The target is the heterocyst differentiation protein from Cyanophyceae: MEKIEQYRQSIEELLISHADSDSSDLDIESQLILDTKNAHYQLLELGWEGMKRIYNCVMHLDIKDGKIWIQRNMIDVDIAQELLEIGIKKEDIVLGLHPPYKRPYTGYGVA

The starting antibody Fv has heavy (HC) and light (LC) chains, each numbered sequentially: VH: QITLKESGPTLVKPTQTLTLTCTFSGFLLYIGGVELSWIRQPPGKALEWLASILAYDVKLYNPSLKSRLTVTKDTSKNQVVLTMTNMDPVDTATYYCARSDDGTSVYWGQGTLVTVSS VL: DIQMTQSPSSLSTSVGDRVTITCRASQDISRGLAWYQQKPGKAPKLLIYDATSLHSGVASRFSGSGSGTDFTFTISSLQPEDVATYFCQQDRAVPATFGQGTKLEIK

Here is the predicted structure of the unmutated complex.
């Protein structure tokens, strides 16, 4: 299996696992957005909490230049550690949610 | 509403280990590139950054103090703990817990004065 | 470490006066500079970030300018409540470092 296809499958499985673990709130749904052509992967949360409109990107991961970029995470879970446990190399994970000058100090990949 | 509060001893003897706890609410450590920092200020002197914890258990330490510092977290209690070994009277300072978002917004606790003396 | 040098170390002036404080970085930090106000016994309060951007809720009499190594903080018309110590901070290198502060008083 090519590295990029392995990474795509890993991201999809990770996002599905977090969509399936959402609470059973009937007014809130999870949606997976899997743009495999451009390598953008999102988990959205949308619906209503009473009169409040809910529309949030819960997670956003990209594949860019052979690396997995964590662009957004709105849940209290270490998804970088989850990727490591699947077997993704630490140097292939970029913490895109941190500014570039801090990335060399993280021990994860750099862009 | 974002809040941070430092707790721990106010008096420590030389050579002892200081343990401070930052209890926070209103945010999660893994969201938006959030950074929680420990910063101290000796009386009448400049602020000094000590350490930060970032998302995904990334820890940054001031190189001049790295051998004496440890930061740990307990996300179930919304707490970050600073441990600083081998305290000396020059370490007397007000210790702050602060949150930063890419350096653009900073929320500070009230600070706790730690005095190091015999 | 990037050293931050503020000038002056203290300043005494009158209500309504223009106040200027400078901060110099020992290395090019682009626009990675913040200004803080600190009153006695209180935590610092962020005034200016990214060298020139006013933090939410901060009075418009406060402003910042500069890039690279030389930065300026200005209070256009000093008010009594502005008595405080002011610090710059760089956020482009680890460790984050702060200026020694400028104590501002009203004569």
């Amino acid at each position: 299996m090519e590295k990029i296809e392995q990474y795509r499958q890993s991201i999809e499985e990770l996002l599905i696992s977090h969509a399936d673990s959402d609470s059973s709130d009937l007014d809130i749904e999870s949606q997976l957005i899997l743009d495999t052509k451009n390598a953008h992967y999102q988990l959205l949360e949308l619906g209503w909490e009473g009169m409040k409109r809910i529309y949030n990107c819960v997670m956003h991961l990209d594949i860019k230049d052979g690396k997995i970029w964590i662009q957004r995470n709105m849940i209290d879970v270490d998804i970088a550690q989850e990727l490591l446990e699947i077997g993704i190399k630490k140097e292939d994970i970029v913490l895109g949610l941190h500014p570039p000058y801090k990335r060399p100090y993280t021990g994860y990949g750099v862009a | 509403q974002i809040t941070l509060k430092e707790s721990g001893p106010t008096l420590v003897k030389p050579t002892q280990t200081l343990t401070l706890t930052c209890t926070f609410s209103g945010f999660l450590l893994y969201i938006g590139g959030v950074e929680l920092s420990w910063i101290r200020q000796p009386p009448g002197k400049a602020l000094e950054w000590l350490a930060s914890i970032l998302a995904y258990d990334v820890k940054l330490y001031n190189p001049s103090l790295k051998s004496r510092l440890t930061v740990t977290k307990d996300t179930s209690k919304n707490q970050v703990v600073l441990t600083m070994t081998n305290m000396d009277p020059v370490d007397t300072a007000t210790y702050y817990c602060a949150r930063s978002d890419d350096g653009t917004s900073v929320y500070w606790g009230q600070g706790t004065l730690v005095t190091v003396s015999s | 470490d990037i050293q931050m040098t503020q000038s002056p170390s203290s300043l005494s002036t009158s209500v309504g006066d223009r106040v200027t404080i400078t901060c110099r970085a020992s290395q090019d930090i682009s626009r990675g500079l913040a200004w803080y106000q600190q009153k006695p016994g209180k935590a610092p309060k962020l005034l200016i970030y990214d060298a020139t951007s006013l933090h939410s809720g901060v009075a418009s009499r406060f402003s910042g300018s500069g890039s690279g190594t030389d930065f300026t903080f200005t209070i256009s018309s000093l008010q009594p409540e502005d008595v405080a110590t002011y610090f710059c901070q760089q956020d482009r290198a680890v460790p984050a470092t702060f200026g020694q502060g400028t104590k501002l008083e009203i004569k």

All structures and binding effects described here are computational predictions, which only experiments could confirm.

## Mutant 1: HC 58

Serine goes in place of HC Val58, which rests against the target's Thr106. The mutant ranks about level with the starting design, which remains the baseline. Serine keeps the contact, suggesting that it does not require a branched hydrophobic side chain.

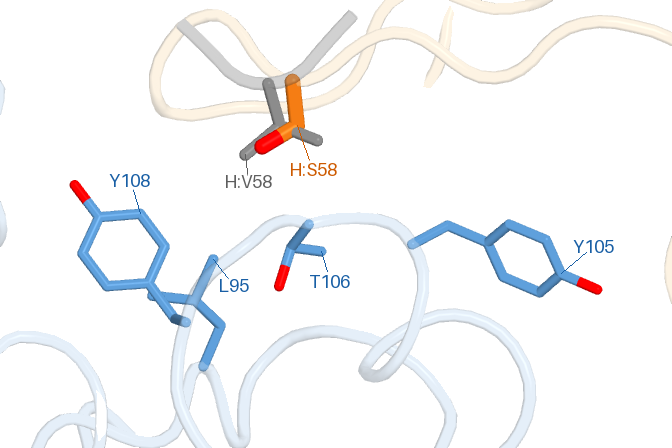
Serine (orange) in place of HC Val58 (gray), with target Leu95, Tyr105, Thr106 and Tyr108 (blue). Throughout, dashed lines are the polar contacts of just the one model drawn; the description keeps to bonds found in a majority of the models.

## Mutant 2: HC 55 and 56

Lysine in place of HC Ala55, which grazes target His98, accompanies tryptophan in place of HC Tyr56. The tyrosine occupies a pocket formed by target Ile70, Asp78, Ile79, Ala80, Leu95 and Leu97, and hydrogen-bonds to Asn73 there. The pair is predicted to bind worse. Neither new residue can be placed reliably, so crowding is only a possible cause.

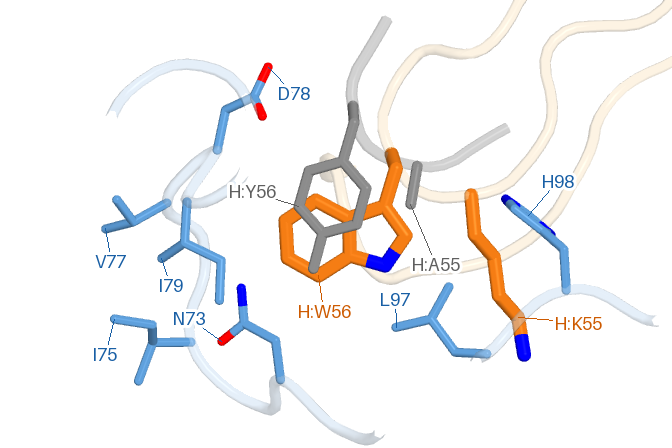
Lysine at HC 55 and tryptophan at HC 56, with target Asn73, Asp78, Ile79, Leu97 and His98.

## Mutant 3: HC 56

Phenylalanine in place of HC Tyr56 removes the hydroxyl from the pocket residue, a hydrogen-bond partner of target Asn73. This mutant ranks better and becomes the baseline. The ring keeps its neighbors and now packs against Asn73, while HC Tyr30 loosens from target Asp76. In this largely nonpolar pocket, burying a hydroxyl probably costs more than its hydrogen bond repays.

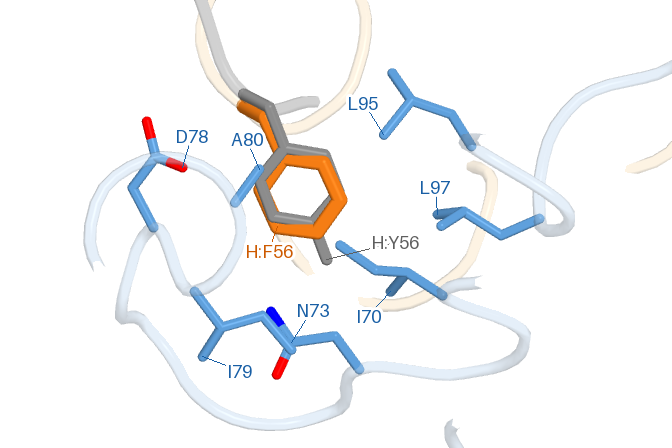
Phenylalanine in place of HC Tyr56, among target Ile70, Asn73, Ile79, Leu95 and Leu97.

## Mutant 4: HC 54 and 58, LC 91

Isoleucine stands in place of both HC Leu54, which touches target His98, and HC Val58, now against target Thr106 and Tyr108. Glutamate goes in place of LC Asp91, whose backbone hydrogen-bonds to target Tyr101. Predicted binding hardly moves, and the baseline stays. All these contacts persist, as is plausible for such conservative changes.

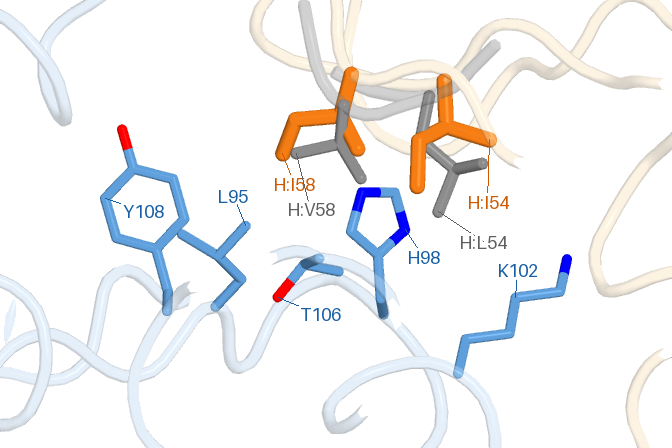
Isoleucines at HC 54 and 58, with target His98, Thr106 and Tyr108.

## Mutant 5: HC 56, LC 94

This mutant has aspartate in place of HC Phe56, in the pocket, and tryptophan in place of LC Val94, against target Tyr105. It is predicted to bind far worse. Tryptophan retains its partner, but aspartate packs only against target Leu95 and hydrogen-bonds to target His98. Trading a buried ring for a short, charged group is the likelier cause, though the changes are not separated.

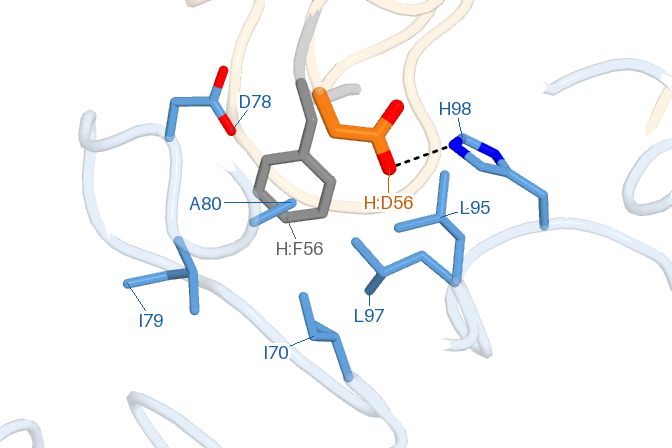
Aspartate in place of HC Phe56, with target Ile70, Ile79, Leu95 and His98.

## Mutant 6: HC 30, 31 and 55

Leucine goes in place of HC Tyr30, which brushes target Asn73 and Asp76, and of HC Ile31, which lies against target Met74 and Ile75. Valine goes in place of HC Ala55, at the fringe of target Leu97 and His98. The ranking is much the same, leaving the baseline as it is. HC Leu31 keeps both partners, while HC Leu30 packs against target Asp76 and HC Val55 against target His98, for no evident net gain.

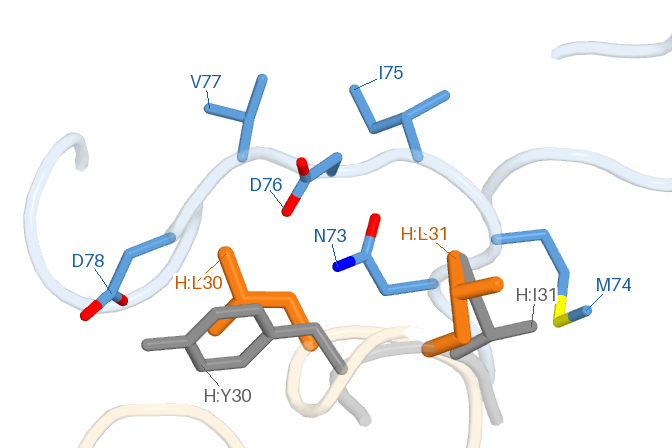
Leucines at HC 30 and 31, with target Asn73, Met74, Ile75 and Asp76.

## Mutant 7: HC 33, LC 91 and 94

Histidine in place of HC Gly33, which skims target Leu97 and His98, joins tyrosine in place of LC Asp91 and phenylalanine in place of LC Val94, the respective partners of target Tyr101 and Tyr105. The mutant ties with the baseline and is not kept. Histidine only grazes target Leu97, and both LC contacts survive, so the added rings seem to find little new to engage.

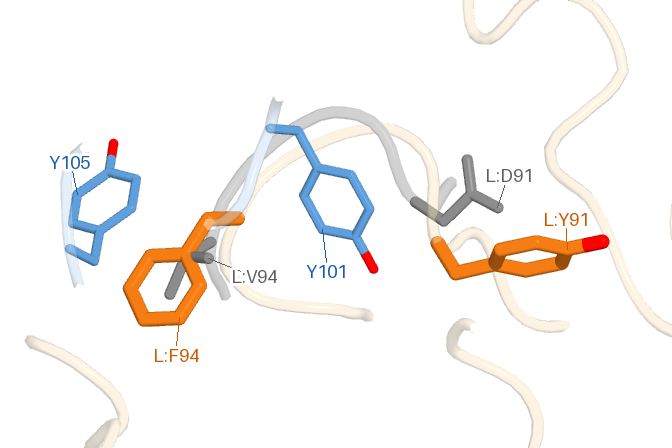
Tyrosine at LC 91 and phenylalanine at LC 94, with target Tyr101 and Tyr105.

## Mutant 8: HC 32 and 56, LC 93

Aspartate goes in place of HC Gly32, which shares a backbone hydrogen bond with target Asn73. Tyrosine goes in place of both HC Phe56, in the pocket, and LC Ala93, in faint contact with target Tyr101. Together they rank worse. Aspartate trades the backbone bond for a salt bridge to target Arg72, LC Tyr93 brushes target Tyr105, and LC Arg92 meets target Tyr101. The pocket hydroxyl, again bonded to Asn73, probably hurts, given mutant 3; the lost backbone bond may too.

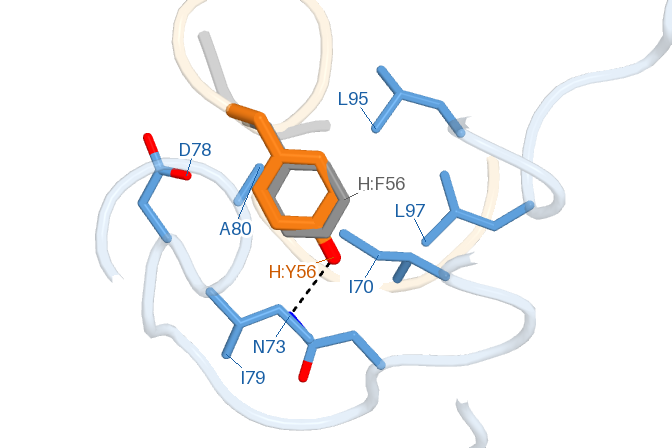
Tyrosine in place of HC Phe56, with target Ile70, Asn73, Ile79 and Leu95.

## Mutant 9: HC 31 and 60

Phenylalanine in place of HC Ile31, against target Met74 and Ile75, is paired with tyrosine in place of HC Leu60, against target Tyr105. Predicted binding is worse. Tyrosine keeps its partner and adds packing and a hydrogen bond with target Lys102, but phenylalanine loses target Ile75. Either ring may fit less well than the aliphatic side chain it replaces.

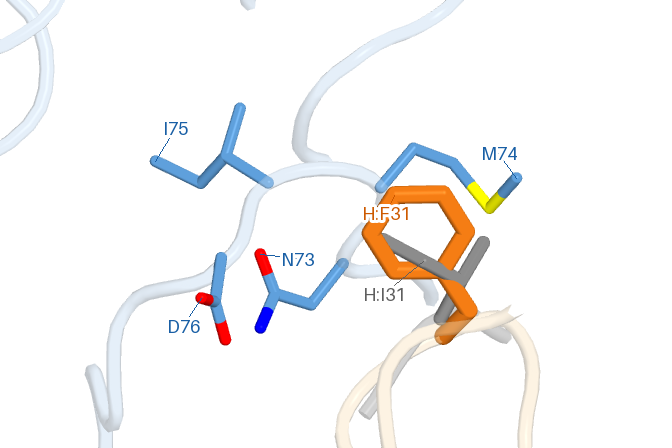
Phenylalanine in place of HC Ile31, beside target Met74 and Ile75.

## Mutant 10: HC 30, 56 and 60

The changes are asparagine in place of HC Tyr30, loosely beside target Asn73 and Asp76; methionine in place of HC Phe56, in the pocket; and tyrosine in place of HC Leu60, against target Tyr105. They rank about even with the baseline, which stands. Asparagine hydrogen-bonds to both its neighbors, methionine loses target Ile70 and Leu97, and tyrosine touches only target Lys102. Gains and losses may cancel.

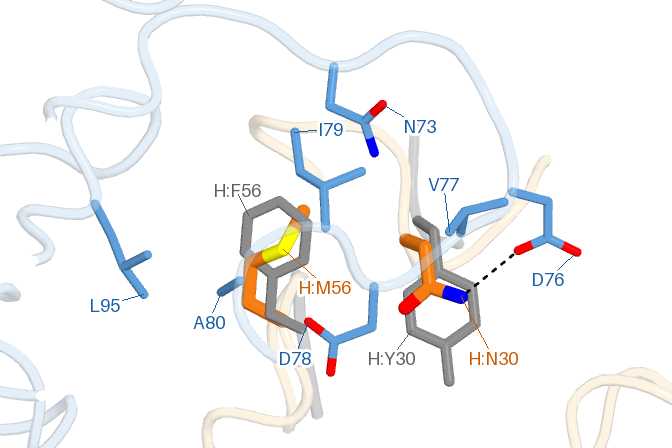
Asparagine at HC 30 and methionine at HC 56, with target Asn73, Asp76, Ile79 and Leu95.

## Mutant 11: HC 30 and 103, LC 91

Asparagine stands in place of both HC Tyr30, near target Asn73 and Asp76, and LC Asp91, bonded to target Tyr101. Threonine goes in place of HC Gly103, which has no lasting target contact. Predicted to bind better, this mutant becomes the baseline.

HC Asn30 hydrogen-bonds to target Asp76, packs against it and Val77, and reaches target Asn73 with a backbone bond. The other two changes add no contacts, and HC Val58 loses target Tyr108. A compact polar residue plausibly suits this acidic loop, although the credit cannot go to one change.

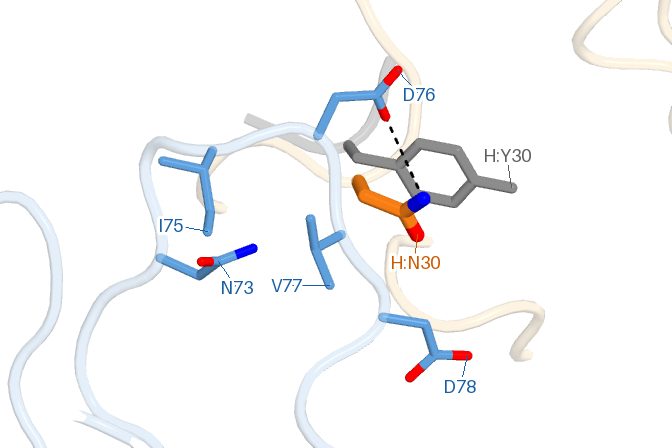
Asparagine in place of HC Tyr30, with target Asn73, Asp76 and Val77.

## Mutant 12: HC 31, 33 and 56

Proline in place of HC Ile31, against target Met74 and Ile75, comes with alanine in place of HC Gly33, which grazes target Leu97, and tyrosine in place of HC Phe56 in the pocket. The combination ranks worse. Proline adds contact with target Asp76, alanine stays peripheral, and tyrosine bonds to target Asn73 but loses Ile79. Backbone bonds from HC Asn30 to target Asn73 and HC Ala55 to target His98 disappear. The hydroxyl and proline's rigidity may both contribute.

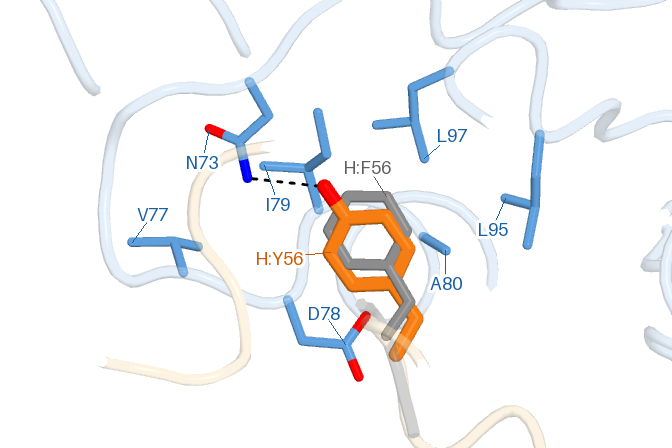
Tyrosine in place of HC Phe56, with target Asn73, Asp78, Ile79 and Leu97.

## Mutant 13: HC 32

Serine goes in place of HC Gly32, whose backbone pairs with that of target Asn73. The change ranks better and is carried into the baseline. Serine preserves that bond, adds another to the same backbone and touches target Leu97. Hydrogen bonds also appear from the HC Asn30 backbone to target Asp76 and from HC Thr103 to target Lys102. The small hydroxyl-bearing side chain seems to reinforce the pairing that aspartate did not keep.

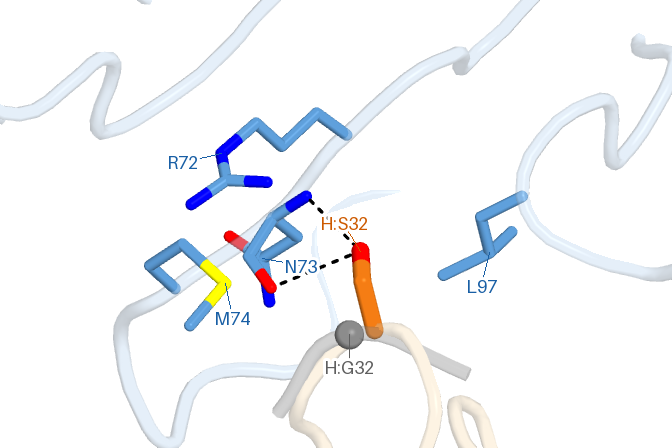
Serine in place of HC Gly32, with target Arg72, Asn73, Met74 and Leu97.

## Mutant 14: HC 28, LC 91

Glycine in place of HC Leu28, which leans on target Asp76, accompanies tyrosine in place of LC Asn91, backbone-bonded to target Tyr101. Predicted binding is essentially unchanged, so neither is kept. Glycine scarcely reaches Asp76, which instead gains a backbone bond from HC Leu29 and packing from HC Ile31. The LC bond persists, but HC Ser32 loses target Leu97 and HC Thr103 loses target Lys102, perhaps offsetting the gains.

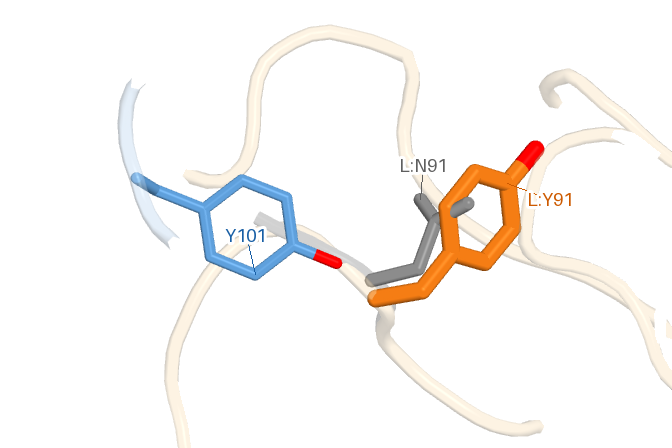
Tyrosine in place of LC Asn91, beside target Tyr101.

## Mutant 15: HC 60

Tryptophan goes in place of HC Leu60, now lying against target Lys102 and Tyr105. The mutant ranks far worse. Tryptophan keeps only the lysine, which loses its bond to HC Thr103. Mutant 10 also lacks the Tyr105 contact without a net penalty, so the sheer bulk of the double ring may matter more than that loss.

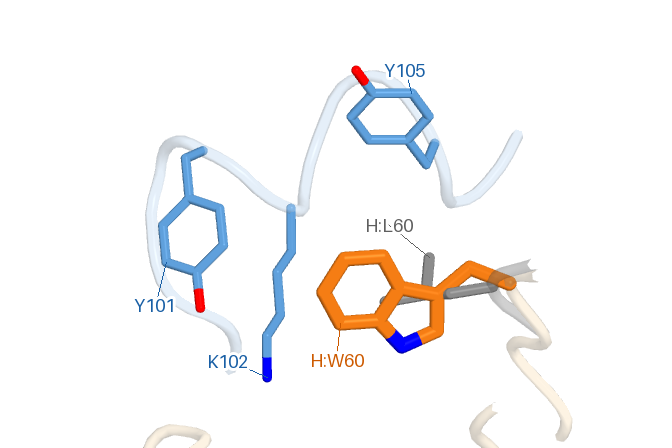
Tryptophan in place of HC Leu60, with target Tyr101, Lys102 and Tyr105.

## Mutant 16: HC 28 and 105

Glycine in place of HC Leu28, against target Asp76, is combined with isoleucine in place of HC Ser105, which makes no stable target contact. This pair is predicted to bind better and becomes the baseline. HC Leu29 and HC Ile31 again engage Asp76 as glycine all but leaves it, and HC Thr103 loses target Lys102. Isoleucine finds no steady partner. Since mutant 14 rearranges similarly without benefit, the contacts do not clearly explain the gain.

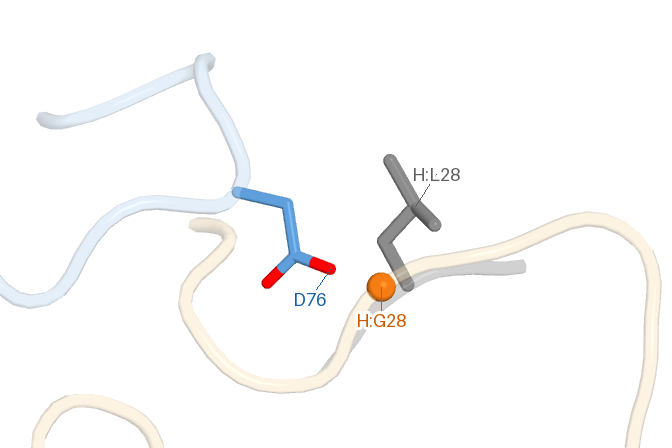
Glycine in place of HC Leu28, beside target Asp76.

## The resulting design

Mutant 16 is the best overall and ranks far better than the start. It carries HC Gly28, Asn30, Ser32, Phe56, Thr103 and Ile105, with LC Asn91: VH: QITLKESGPTLVKPTQTLTLTCTFSGFGLNISGVELSWIRQPPGKALEWLASILAFDVKLYNPSLKSRLTVTKDTSKNQVVLTMTNMDPVDTATYYCARSDDTTIVYWGQGTLVTVSS VL: DIQMTQSPSSLSTSVGDRVTITCRASQDISRGLAWYQQKPGKAPKLLIYDATSLHSGVASRFSGSGSGTDFTFTISSLQPEDVATYFCQQNRAVPATFGQGTKLEIK

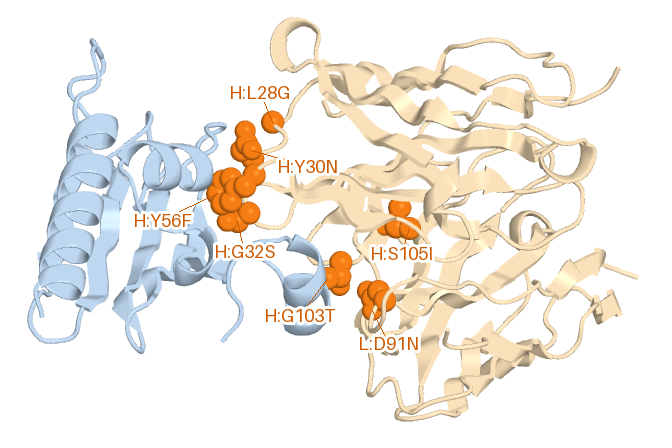
The whole complex, with the target pale blue, the binder pale orange and side chains that differ from the start as orange spheres.

The predictions favor phenylalanine at HC 56, in the pocket around target Ile70, Ile79 and Leu95. Along target Asn73 to Val77, they favor compact hydrogen-bonding residues, serine at HC 32 and probably asparagine at HC 30, flanking an aliphatic HC 31. Target Lys102 and Tyr105 are well served by leucine at HC 60, alongside the salt bridge from HC Glu35 to that lysine, which no mutant tests. HC 58 tolerates modest changes, and LC 91, which bonds through its backbone, accepts varied side chains.

The clearest things to avoid are a hydroxyl on the HC 56 ring and tryptophan at HC 60. With less certainty, because they come with other changes, the predictions also disfavor aspartate or tryptophan at HC 56, aspartate at HC 32, and phenylalanine or proline at HC 31.